Target, a Rieske domain-containing protein: MIKMAWTEVADESELKAGESKAFEVNGKKILISNVDGNIYSIDSICTHMGGDLSKGKKENGIVICPKHHAQFDLKTGKVVKNVGGFVRTMTRKEASDLKSYNVKIEDGKIKIDL

Starting antibody Fv, with heavy (H:) and light (L:) chains each numbered sequentially: VH: QVQLQESGPGLVKPSETLSLTCTVSGFIDDFDFWHWVRQAPGKGLEWLGVIIIKVRYWYNTPFTSRLTISVDTSKNQFSLKLSSVTAADTAVYYCARNSLGGRYHWGQGTLVTVSS VL: EIVLTQSPDFQSVTPKEKVTITCRASQSVGSYLHWYQQKPDQSPKLLIKHASTLESGIPSRFSGSGSGTDFTLTINSLEAEDAATYYCQQHYIAHRTFGQGTKLEIK

Backbone model:
């Protein structure tokens, strides 16, 4: 039996389609996104070199890390486009998938299970 | 081709819990959305909530204290429980899926009557 | 909660006529609005997604327009099988809501 611990992060009406917001929960920075009315939650810190994805450009369900432009799917956290070869060579690192989290809406509140 | 079928008791007594299951057959994408919608006799459609296969839940605000949506991935089923029912909860209950391609599939609906 | 108000609630229509149905939102929903058709004793059927995109398999006589708070579903040259109840639905915020419905009947 999996035990779920739900943490409230926002009112559901605060997060409109096309929007993303970052929240700090239990020492983790979590990105919450509304993609076409559906709420998704992924890690907000880029896995490449720690860029803040809440400050990244969002288009068509994709977020672009502001540091080195790795691109992640807002729904799944998966890498859509990795950093360029020069950047990978210079940093000796590439981006890996972000963790995604369970989300529910209860009494008008967005809650996540960390 | 995905198919959905609602099942559960058609008659529920006042104050008891309405419990319905939607059984899904065919291919299941982890990121598909699985909705519950109901329609009282002679009334319009009312969205109750949504879930995805990775145990994400969304509920209609008026129902949050009474409503539980859950999933059993081993059986390809998702469920609706609505507690403390009254005659106002009499409705046809639908489950529905929308996939990443925007395609919508509805179950046939099941009538639940709340009566003594 | 975003309230959707449809107009009219009911309309008696003649085949081949142009029919318009409106949906007004209590606050802007951008273009995040769907239109559904529901015939008696049937499940709802998606007609128009994202305000104006015709769903695959839906006749071209159906069209949708609008953004923000004011939306219109149009049936150009009504067919007898179009007698149904029509609903708008917003998907701008996670708490989806439907309009109250517009019932079309054939004269």
């Amino acid at each position: 039996m999996i035990k779920m611990a739900w943490t409230e992060v926002a009112d559901e009406s605060e997060l409109k389609a096309g929007e993303s917001k970052a929240f700090e929960v239990n020492g983790k920075k979590i990105l919450i996104s509304n993609v076409d009315g559906n709420i998704y939650s992924i890690d907000s810190i880029c896995t490449h070199m720690g860029g803040d994805l809440s400050k990244g450009k969002k288009e068509n369900g994709i977020v672009i890390c502001p540091k080195h432009h790795a691109q992640f799917d807002l729904k799944t956290g998966k890498v859509v486009k990795n950093v360029g070869g020069f950047v990978r060579t210079m940093t000796r690192k590439e981006a890996s998938d972000l963790k995604s989290y369970n989300v529910k809406i209860e009494d008008g509140k967005i809650k996540i299970d960390l | 081709q995905v198919q959905l079928q609602e099942s559960g008791p058609g008659l529920v007594k006042p104050s008891e819990t309405l419990s319905l299951t939607c059984t899904v057959s065919g291919f299941i994408d982890d990121f598909d959305f699985w909705h519950w919608v109901r329609q009282a006799p002679g009334k319009g459609l009312e969205w109750l909530g949504v879930i995805i296969i990775k145990v994400r839940y969304w509920y209609n605000t008026p129902f949050t204290s009474r409503l539980t949506i859950s999933v059993d991935t081993s059986k390809n089923q998702f469920s609706l429980k609505l507690s403390s029912v009254t005659a106002a909860d009499t409705a046809v209950y639908y489950c529905a899926r929308n996939s990443l391609g925007g395609r919508y599939h509805w179950g046939q609906g099941t009538l639940v009557t709340v009566s003594s | 909660e975003i309230v959707l108000t449809q107009s009219p609630d009911f309309q008696s229509v003649t085949p081949k006529e142009k029919v318009t149905i409106t949906c007004r939102a209590s606050q802007s929903v951008g273009s995040y609005l769907h239109w559904y058709q529901q015939k008696p004793d049937q499940s709802p059927k998606l007609l128009i997604k994202h305000a104006s995109t015709l769903e695959s398999g839906i006749p071209s006589r159906f069209s949708g327009s609008g953004s923000g708070t004011d939306f219109t579903l149009t049936i150009n040259s009504l067919e007898a099988e179009d007698a149904a109840t029509y609903y708008c639905q917003q998907h701008y915020i996670a708490h989806r809501t439907f309009g109250q419905g517009t019932k079309l009947e054939i004269k």

All structures and binding outcomes here are a model's in silico predictions, not measurements.

The starting Fv served as the template, and L:Ala94Glu in CDR-L3 ranked far below it. The alanine had only grazed target Glu12, Asn34, Gly37, Ile39 and Ile105, and the variant could not be placed reliably. A longer, acidic side chain probably suited neither this partly hydrophobic space nor the nearby Glu12.

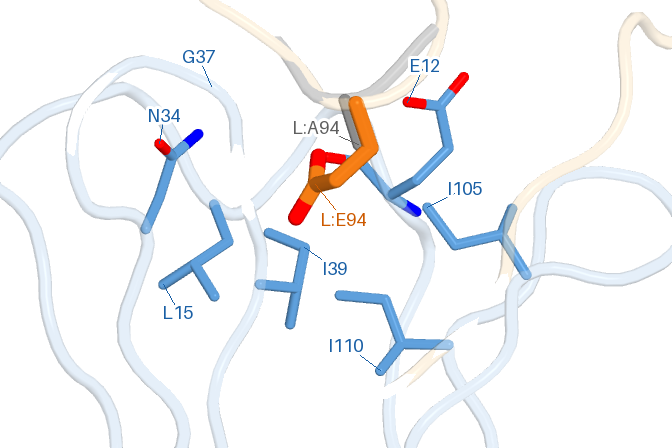
L:Ala94Glu laid onto the template's pose, with the old side chain gray, the new one orange and target residues, including Glu12, Ile39 and Ile105, blue. The close-ups each come from a single predicted structure, whose polar contacts are dashed; the description keeps to bonds found in a majority of the models.

With H:Tyr57Thr in CDR-H2, predicted binding was much weaker. The tyrosine had rested against Lys104 on a target strand, and the candidate had no dependable binding mode. Threonine was probably too short to replace an aromatic ring lying along the lysine.

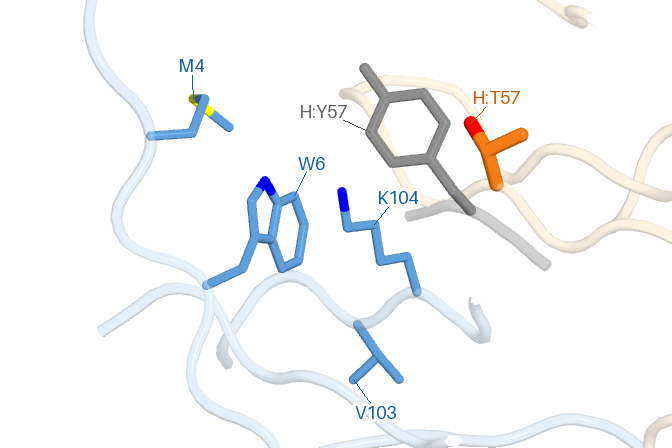
H:Tyr57Thr beside target Val103 and Lys104.

L:Tyr32Leu in CDR-L1 came out far behind in the prediction. The tyrosine had contacted target loop residues Ala17 and Asp36. Leucine may have lacked the flat face and reach to span them, although the variant's placement was too uncertain to show this.

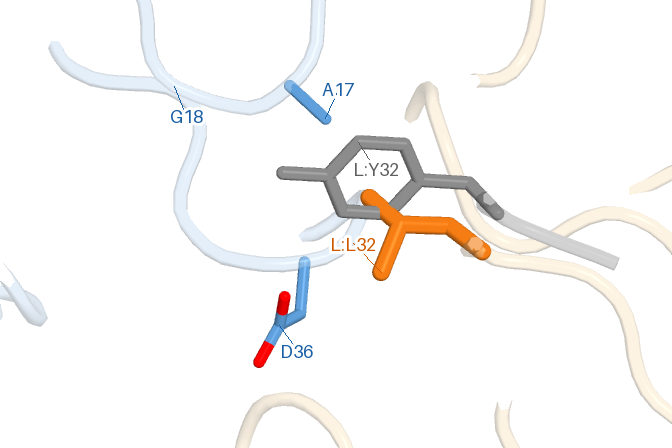
L:Tyr32Leu laid onto the template's pose, near target Ala17, Gly18 and Asp36.

The CDR-L3 substitution L:Ile93Lys ranked far lower. Isoleucine had brushed target Glu12, Ser13, Leu15, Lys16, Asn34 and Gly37. No trustworthy complex emerged for the variant, so the cost of a long, positive side chain near target Lys16 remained only a possible explanation.

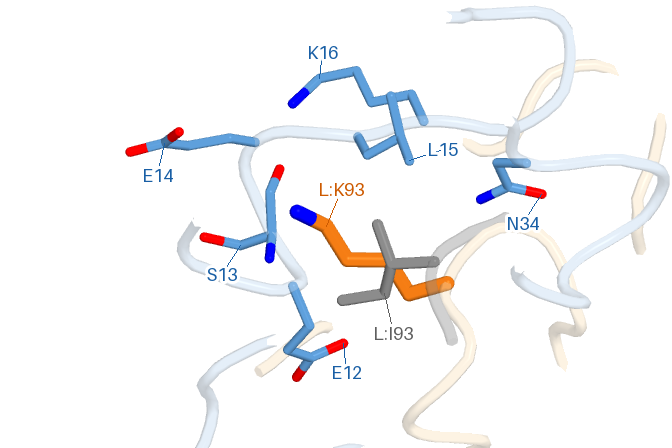
L:Ile93Lys laid onto the template's pose, near target Glu12, Leu15 and Lys16.

L:Arg96Leu, also in CDR-L3, weakened predicted binding sharply, and the starting Fv remained the template. Arginine had lain against target Gly37 and hydrogen-bonded to its backbone and to Asn38. A leucine side chain cannot form such bonds, which may explain why the candidate found no convincing position on the target.

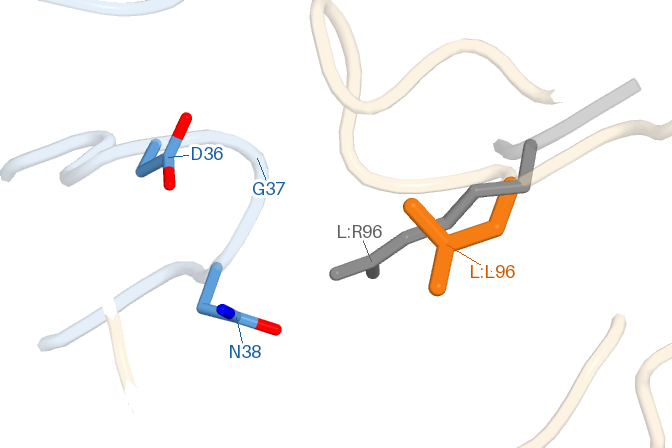
L:Arg96Leu with target Asp36, Gly37 and Asn38.

H:Ile53Asn/H:Arg56Asn in CDR-H2 ranked higher and became the template. H:Arg56 had only skimmed target Asn102 and Val103, whereas H:Asn56 settled against both and hydrogen-bonded to the Val103 backbone. Neither residue at H:53 made lasting contact. Elsewhere, H:Ile52 gained packing on target Tyr40 and H:Trp58 on target Asn38, while L:Tyr32 lost its contact with target Asp36. A short amide plausibly suited the strand's backbone, but the substitutions were not tested separately.

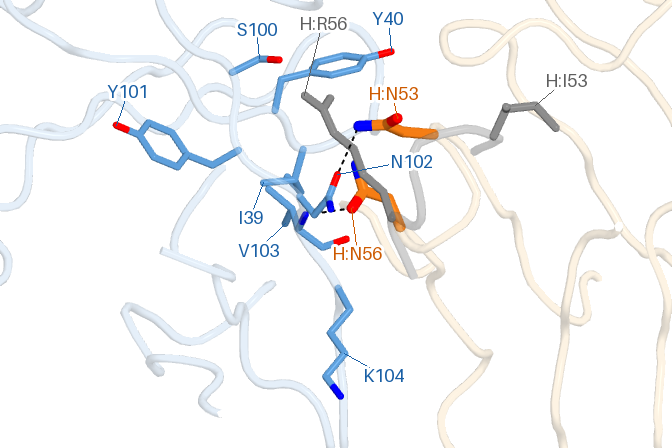
H:Ile53Asn/H:Arg56Asn with target Tyr40, Asn102 and Val103.

H:Phe31Asn in CDR-H1 left the ranking about level and was not kept. Phenylalanine had leaned on target Thr76, while asparagine made no persistent contact. This loop contact therefore appeared to contribute little.

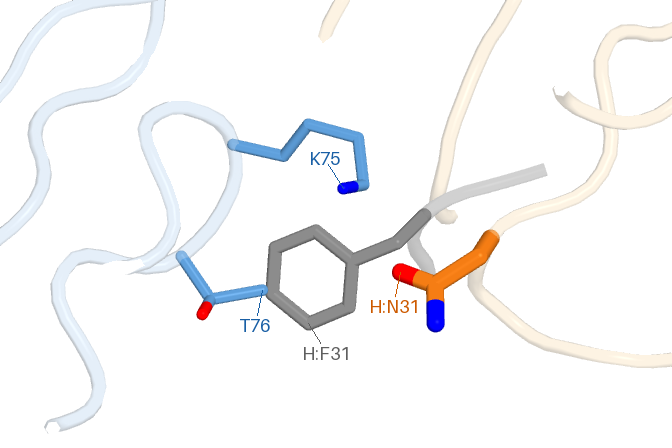
H:Phe31Asn near target Lys75 and Thr76.

Predicted binding was weaker with L:Tyr92Trp in CDR-L3. Both residues packed against target Lys16 and Ala17, and both used their backbone to hydrogen-bond with Asn34 and the Ala17 backbone. The unchanged contacts did not explain the drop.

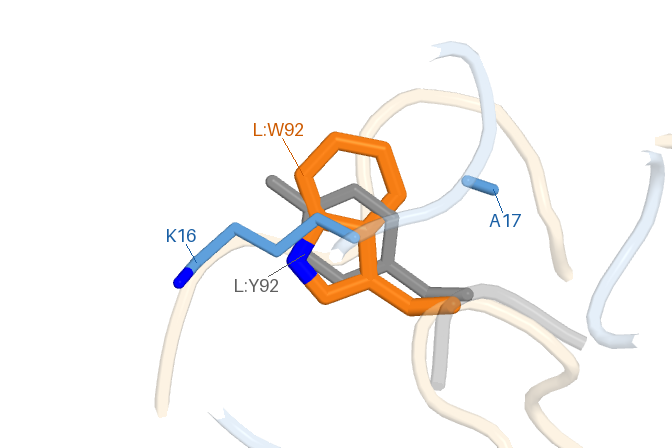
L:Tyr92Trp beside target Lys16 and Ala17.

L:His91Asn in CDR-L3 came out ahead in the prediction and was carried forward. In the template, histidine had packed against target Asp36 and shared a backbone hydrogen bond with Gly37. Asparagine kept these and added a bond to the Asp36 backbone, one that histidine had made in the starting Fv. L:Tyr32 also regained its contact with target Asp36. The smaller amide seemed to fit this loop more comfortably.

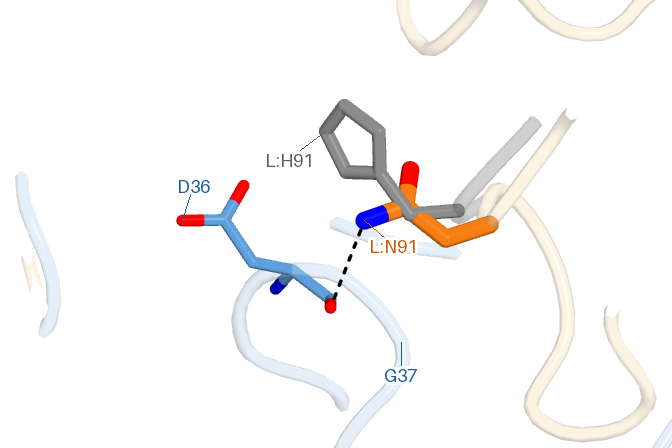
L:His91Asn with target Asp36 and Gly37.

H:Tyr57Thr, now made on the updated template, ranked lower. Threonine preserved the backbone hydrogen bond with target Ile105 but gave up the packing against Lys104. New contacts from L:Ile93 to target Ser13 and from the L:Ala94 backbone to target Glu12 did not compensate. As in the starting Fv, the ring itself appeared to matter.

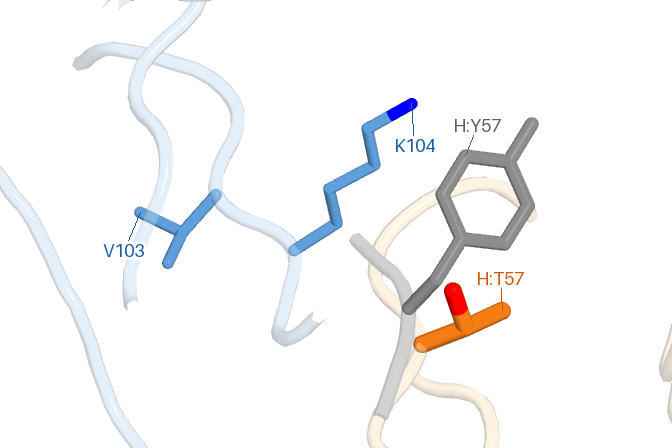
H:Tyr57Thr next to target Val103 and Lys104.

The CDR-L3 candidate L:Ala94Ile fell behind in the prediction. Alanine had by now been resting on target Ile39, and isoleucine reached Ile105 as well. However, backbone hydrogen bonds from L:Tyr92 to target Asn34 and from L:His95 to target Glu12 disappeared, as did packing between framework residue H:Thr64 and target Asp107. Together with the glutamate result, this suggested that bulk here disturbed the loop's fit.

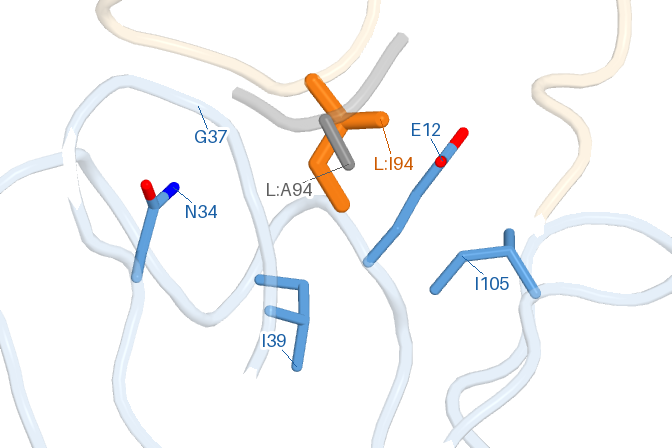
L:Ala94Ile among target Glu12, Asn34, Ile39 and Ile105.

L:Ile93Asp gave weaker predicted binding. In place of isoleucine's glancing contacts, aspartate formed a salt bridge with target Lys16 but sat close to the similarly charged Glu12. L:His95 traded its backbone bond to target Glu12 for a side-chain bond and packing, and H:Thr64 came away from target Asp107. Since lysine had also fared poorly, this patch of mixed charge seemed to disfavor either sign.

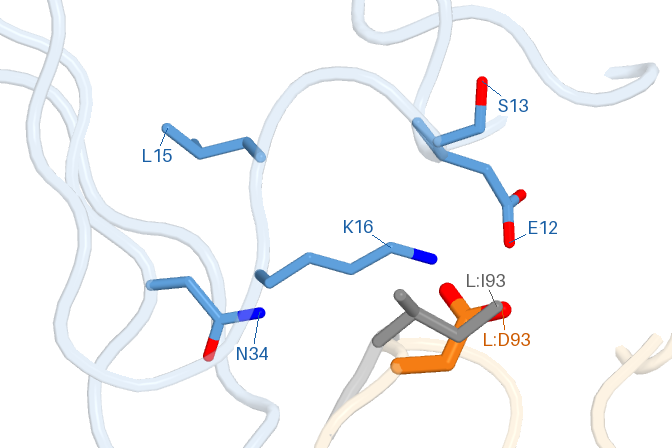
L:Ile93Asp with target Glu12, Ser13 and Lys16.

H:Val55Thr/L:Asn91Arg, spanning CDR-H2 and CDR-L3, ranked below the template. Threonine touched target Asn102 just as valine had. Arginine retained the backbone bond with target Gly37 but lost both the packing and the hydrogen bond at Asp36, and H:Leu100 in CDR-H3 parted from target Lys75. These losses pointed toward arginine being too long for the site, though the pairing left that unproven.

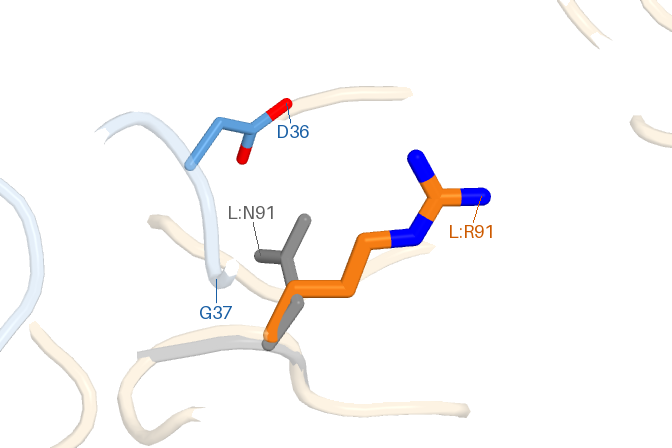
L:Asn91Arg beside target Asp36 and Gly37.

For L:Tyr92Gln/L:Ile93Gln in CDR-L3, predicted binding was weaker. L:Gln92 maintained the tyrosine's contacts with target Lys16, Ala17 and Asn34 and added a hydrogen bond to the Ala17 backbone. L:Gln93 stayed loosely engaged, no longer brushing target Leu15 or Lys16. H:Asn56 gained packing on target Asn102, while H:Thr64 lost it on target Asp107. The contacts offered no clear cause, and neither substitution could be singled out.

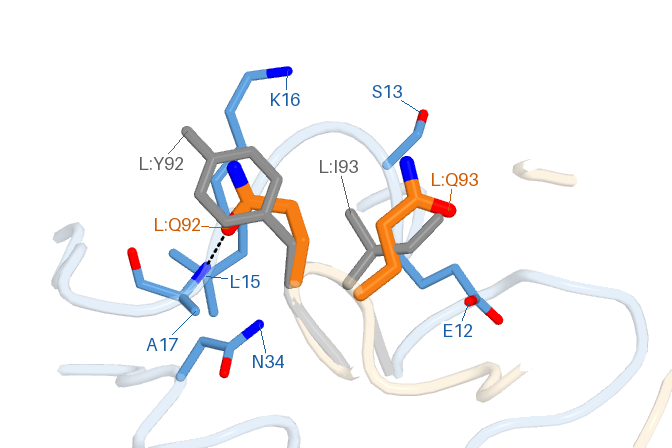
L:Tyr92Gln/L:Ile93Gln near target Leu15, Lys16, Ala17 and Asn34.

H:Phe33Val in CDR-H1 ranked higher and took over as the template. Phenylalanine had covered target strand residues Asn38 and Tyr40, whereas valine touched only Asn38. H:Ile52 gained packing on target Asn38 and H:Tyr57 a hydrogen bond to target Glu106, although H:Thr64 left target Asp107. Removing the ring may have let CDR-H2 seat more closely.

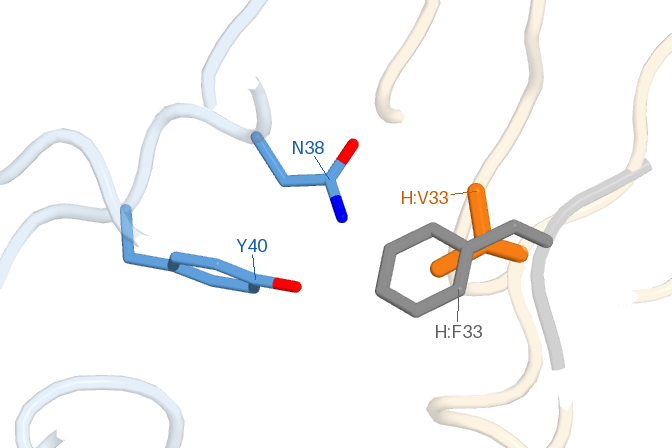
H:Phe33Val with target Asn38 and Tyr40.

Predicted binding was essentially unchanged by H:Phe31Tyr, and the template was retained. Tyrosine kept the contact with target Thr76 and extended it to Lys75. Adding contact at this loop apparently mattered as little as removing it had.

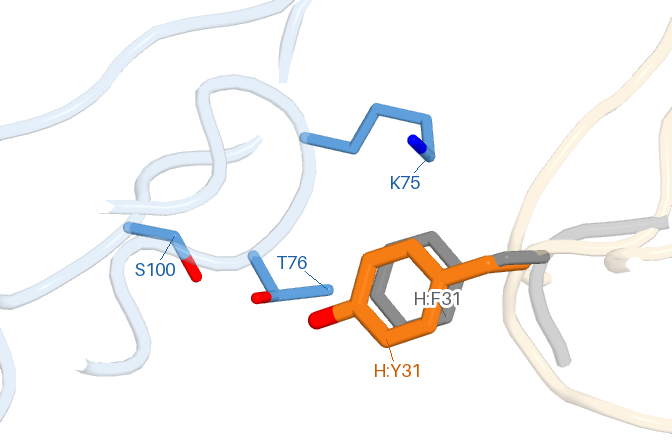
H:Phe31Tyr near target Lys75, Thr76 and Ser100.

H:Asn56Met/L:Arg96Ser came out far behind in the prediction. Methionine still touched target Val103 but lost the bond to its backbone and the packing on Asn102. Serine held none of arginine's contacts with target Gly37 and Asn38. H:Tyr57 exchanged its bond to target Glu106 for a backbone bond with Val103. Both substitutions removed hydrogen bonds, so either could have contributed, and the earlier L:Arg96Leu result was consistent with a large cost for losing the arginine.

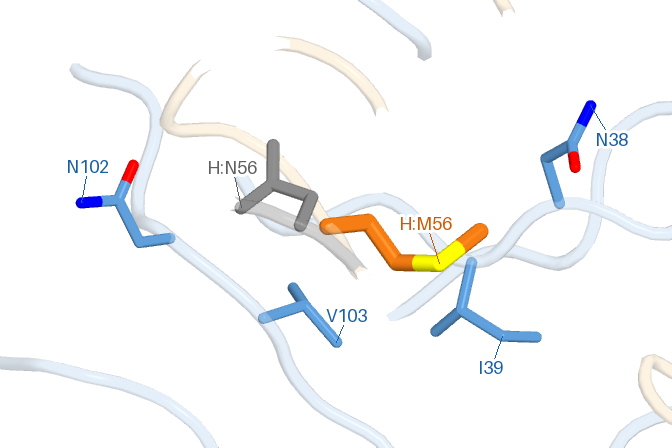
H:Asn56Met with target Asn38, Ile39, Asn102 and Val103.

H:Ile52Pro in CDR-H2 ranked about even with the template and was not adopted. Proline kept the contact with target Asn38 but not Tyr40. H:Asn56 lost its bond to target Val103, and H:Tyr57 its bonds to target Ile105 and Glu106. In return, H:Tyr57 packed against target Val103, H:Tyr59 met target Ile105, and H:Asn60 formed a backbone bond with that same residue. The loop seemed to have found a different but comparable arrangement.

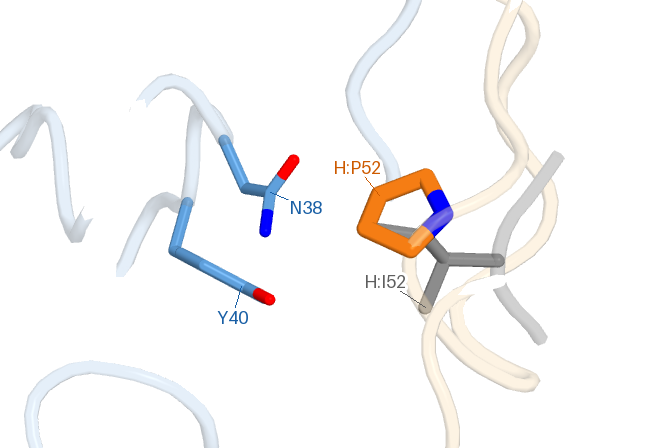
H:Ile52Pro beside target Asn38 and Tyr40.

The best design overall carried H:Phe33Val/H:Ile53Asn/H:Arg56Asn/L:His91Asn. It ranked far above the starting Fv, and its interface was predicted with confidence.

Final sequence: VH: QVQLQESGPGLVKPSETLSLTCTVSGFIDDFDVWHWVRQAPGKGLEWLGVIINKVNYWYNTPFTSRLTISVDTSKNQFSLKLSSVTAADTAVYYCARNSLGGRYHWGQGTLVTVSS VL: EIVLTQSPDFQSVTPKEKVTITCRASQSVGSYLHWYQQKPDQSPKLLIKHASTLESGIPSRFSGSGSGTDFTLTINSLEAEDAATYYCQQNYIAHRTFGQGTKLEIK

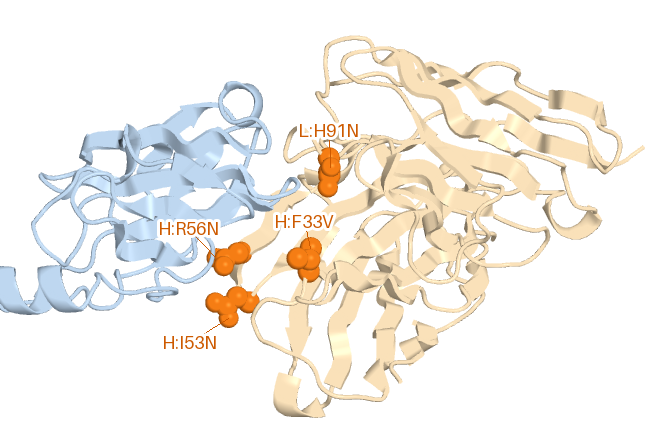
The whole final complex, with the target pale blue, the binder pale orange and the side chains that differ from the start as orange spheres.

The predictions favored a binder that held target Asp36, Gly37 and Asn38 through hydrogen bonds, with a compact amide at L:91 and arginine at L:96, supported by L:His50 bonding to Asp36. They preferred tyrosine at L:32 and L:92, against the target loop carrying Lys16 and Ala17. Along target Asn102 to Glu106, they favored tyrosine at H:57 and asparagine at H:56, the latter introduced together with H:Asn53. H:Trp58, which was never varied, packed against target Asn38, Ile39 and Ile105. Modest nonpolar side chains did best at H:Val33, L:Ile93 and L:Ala94, while H:31 and H:52 tolerated the substitutions tried.

The predictions disfavored extra bulk at L:94, either charge at L:93, tryptophan at L:92, and loss of L:Arg96 or of the rings at H:57 and L:32. Arginine at L:91 was also suspect, though tested only in a pair. An added contact did not by itself strengthen predicted binding, and the fit of the surrounding loop appeared to matter as much.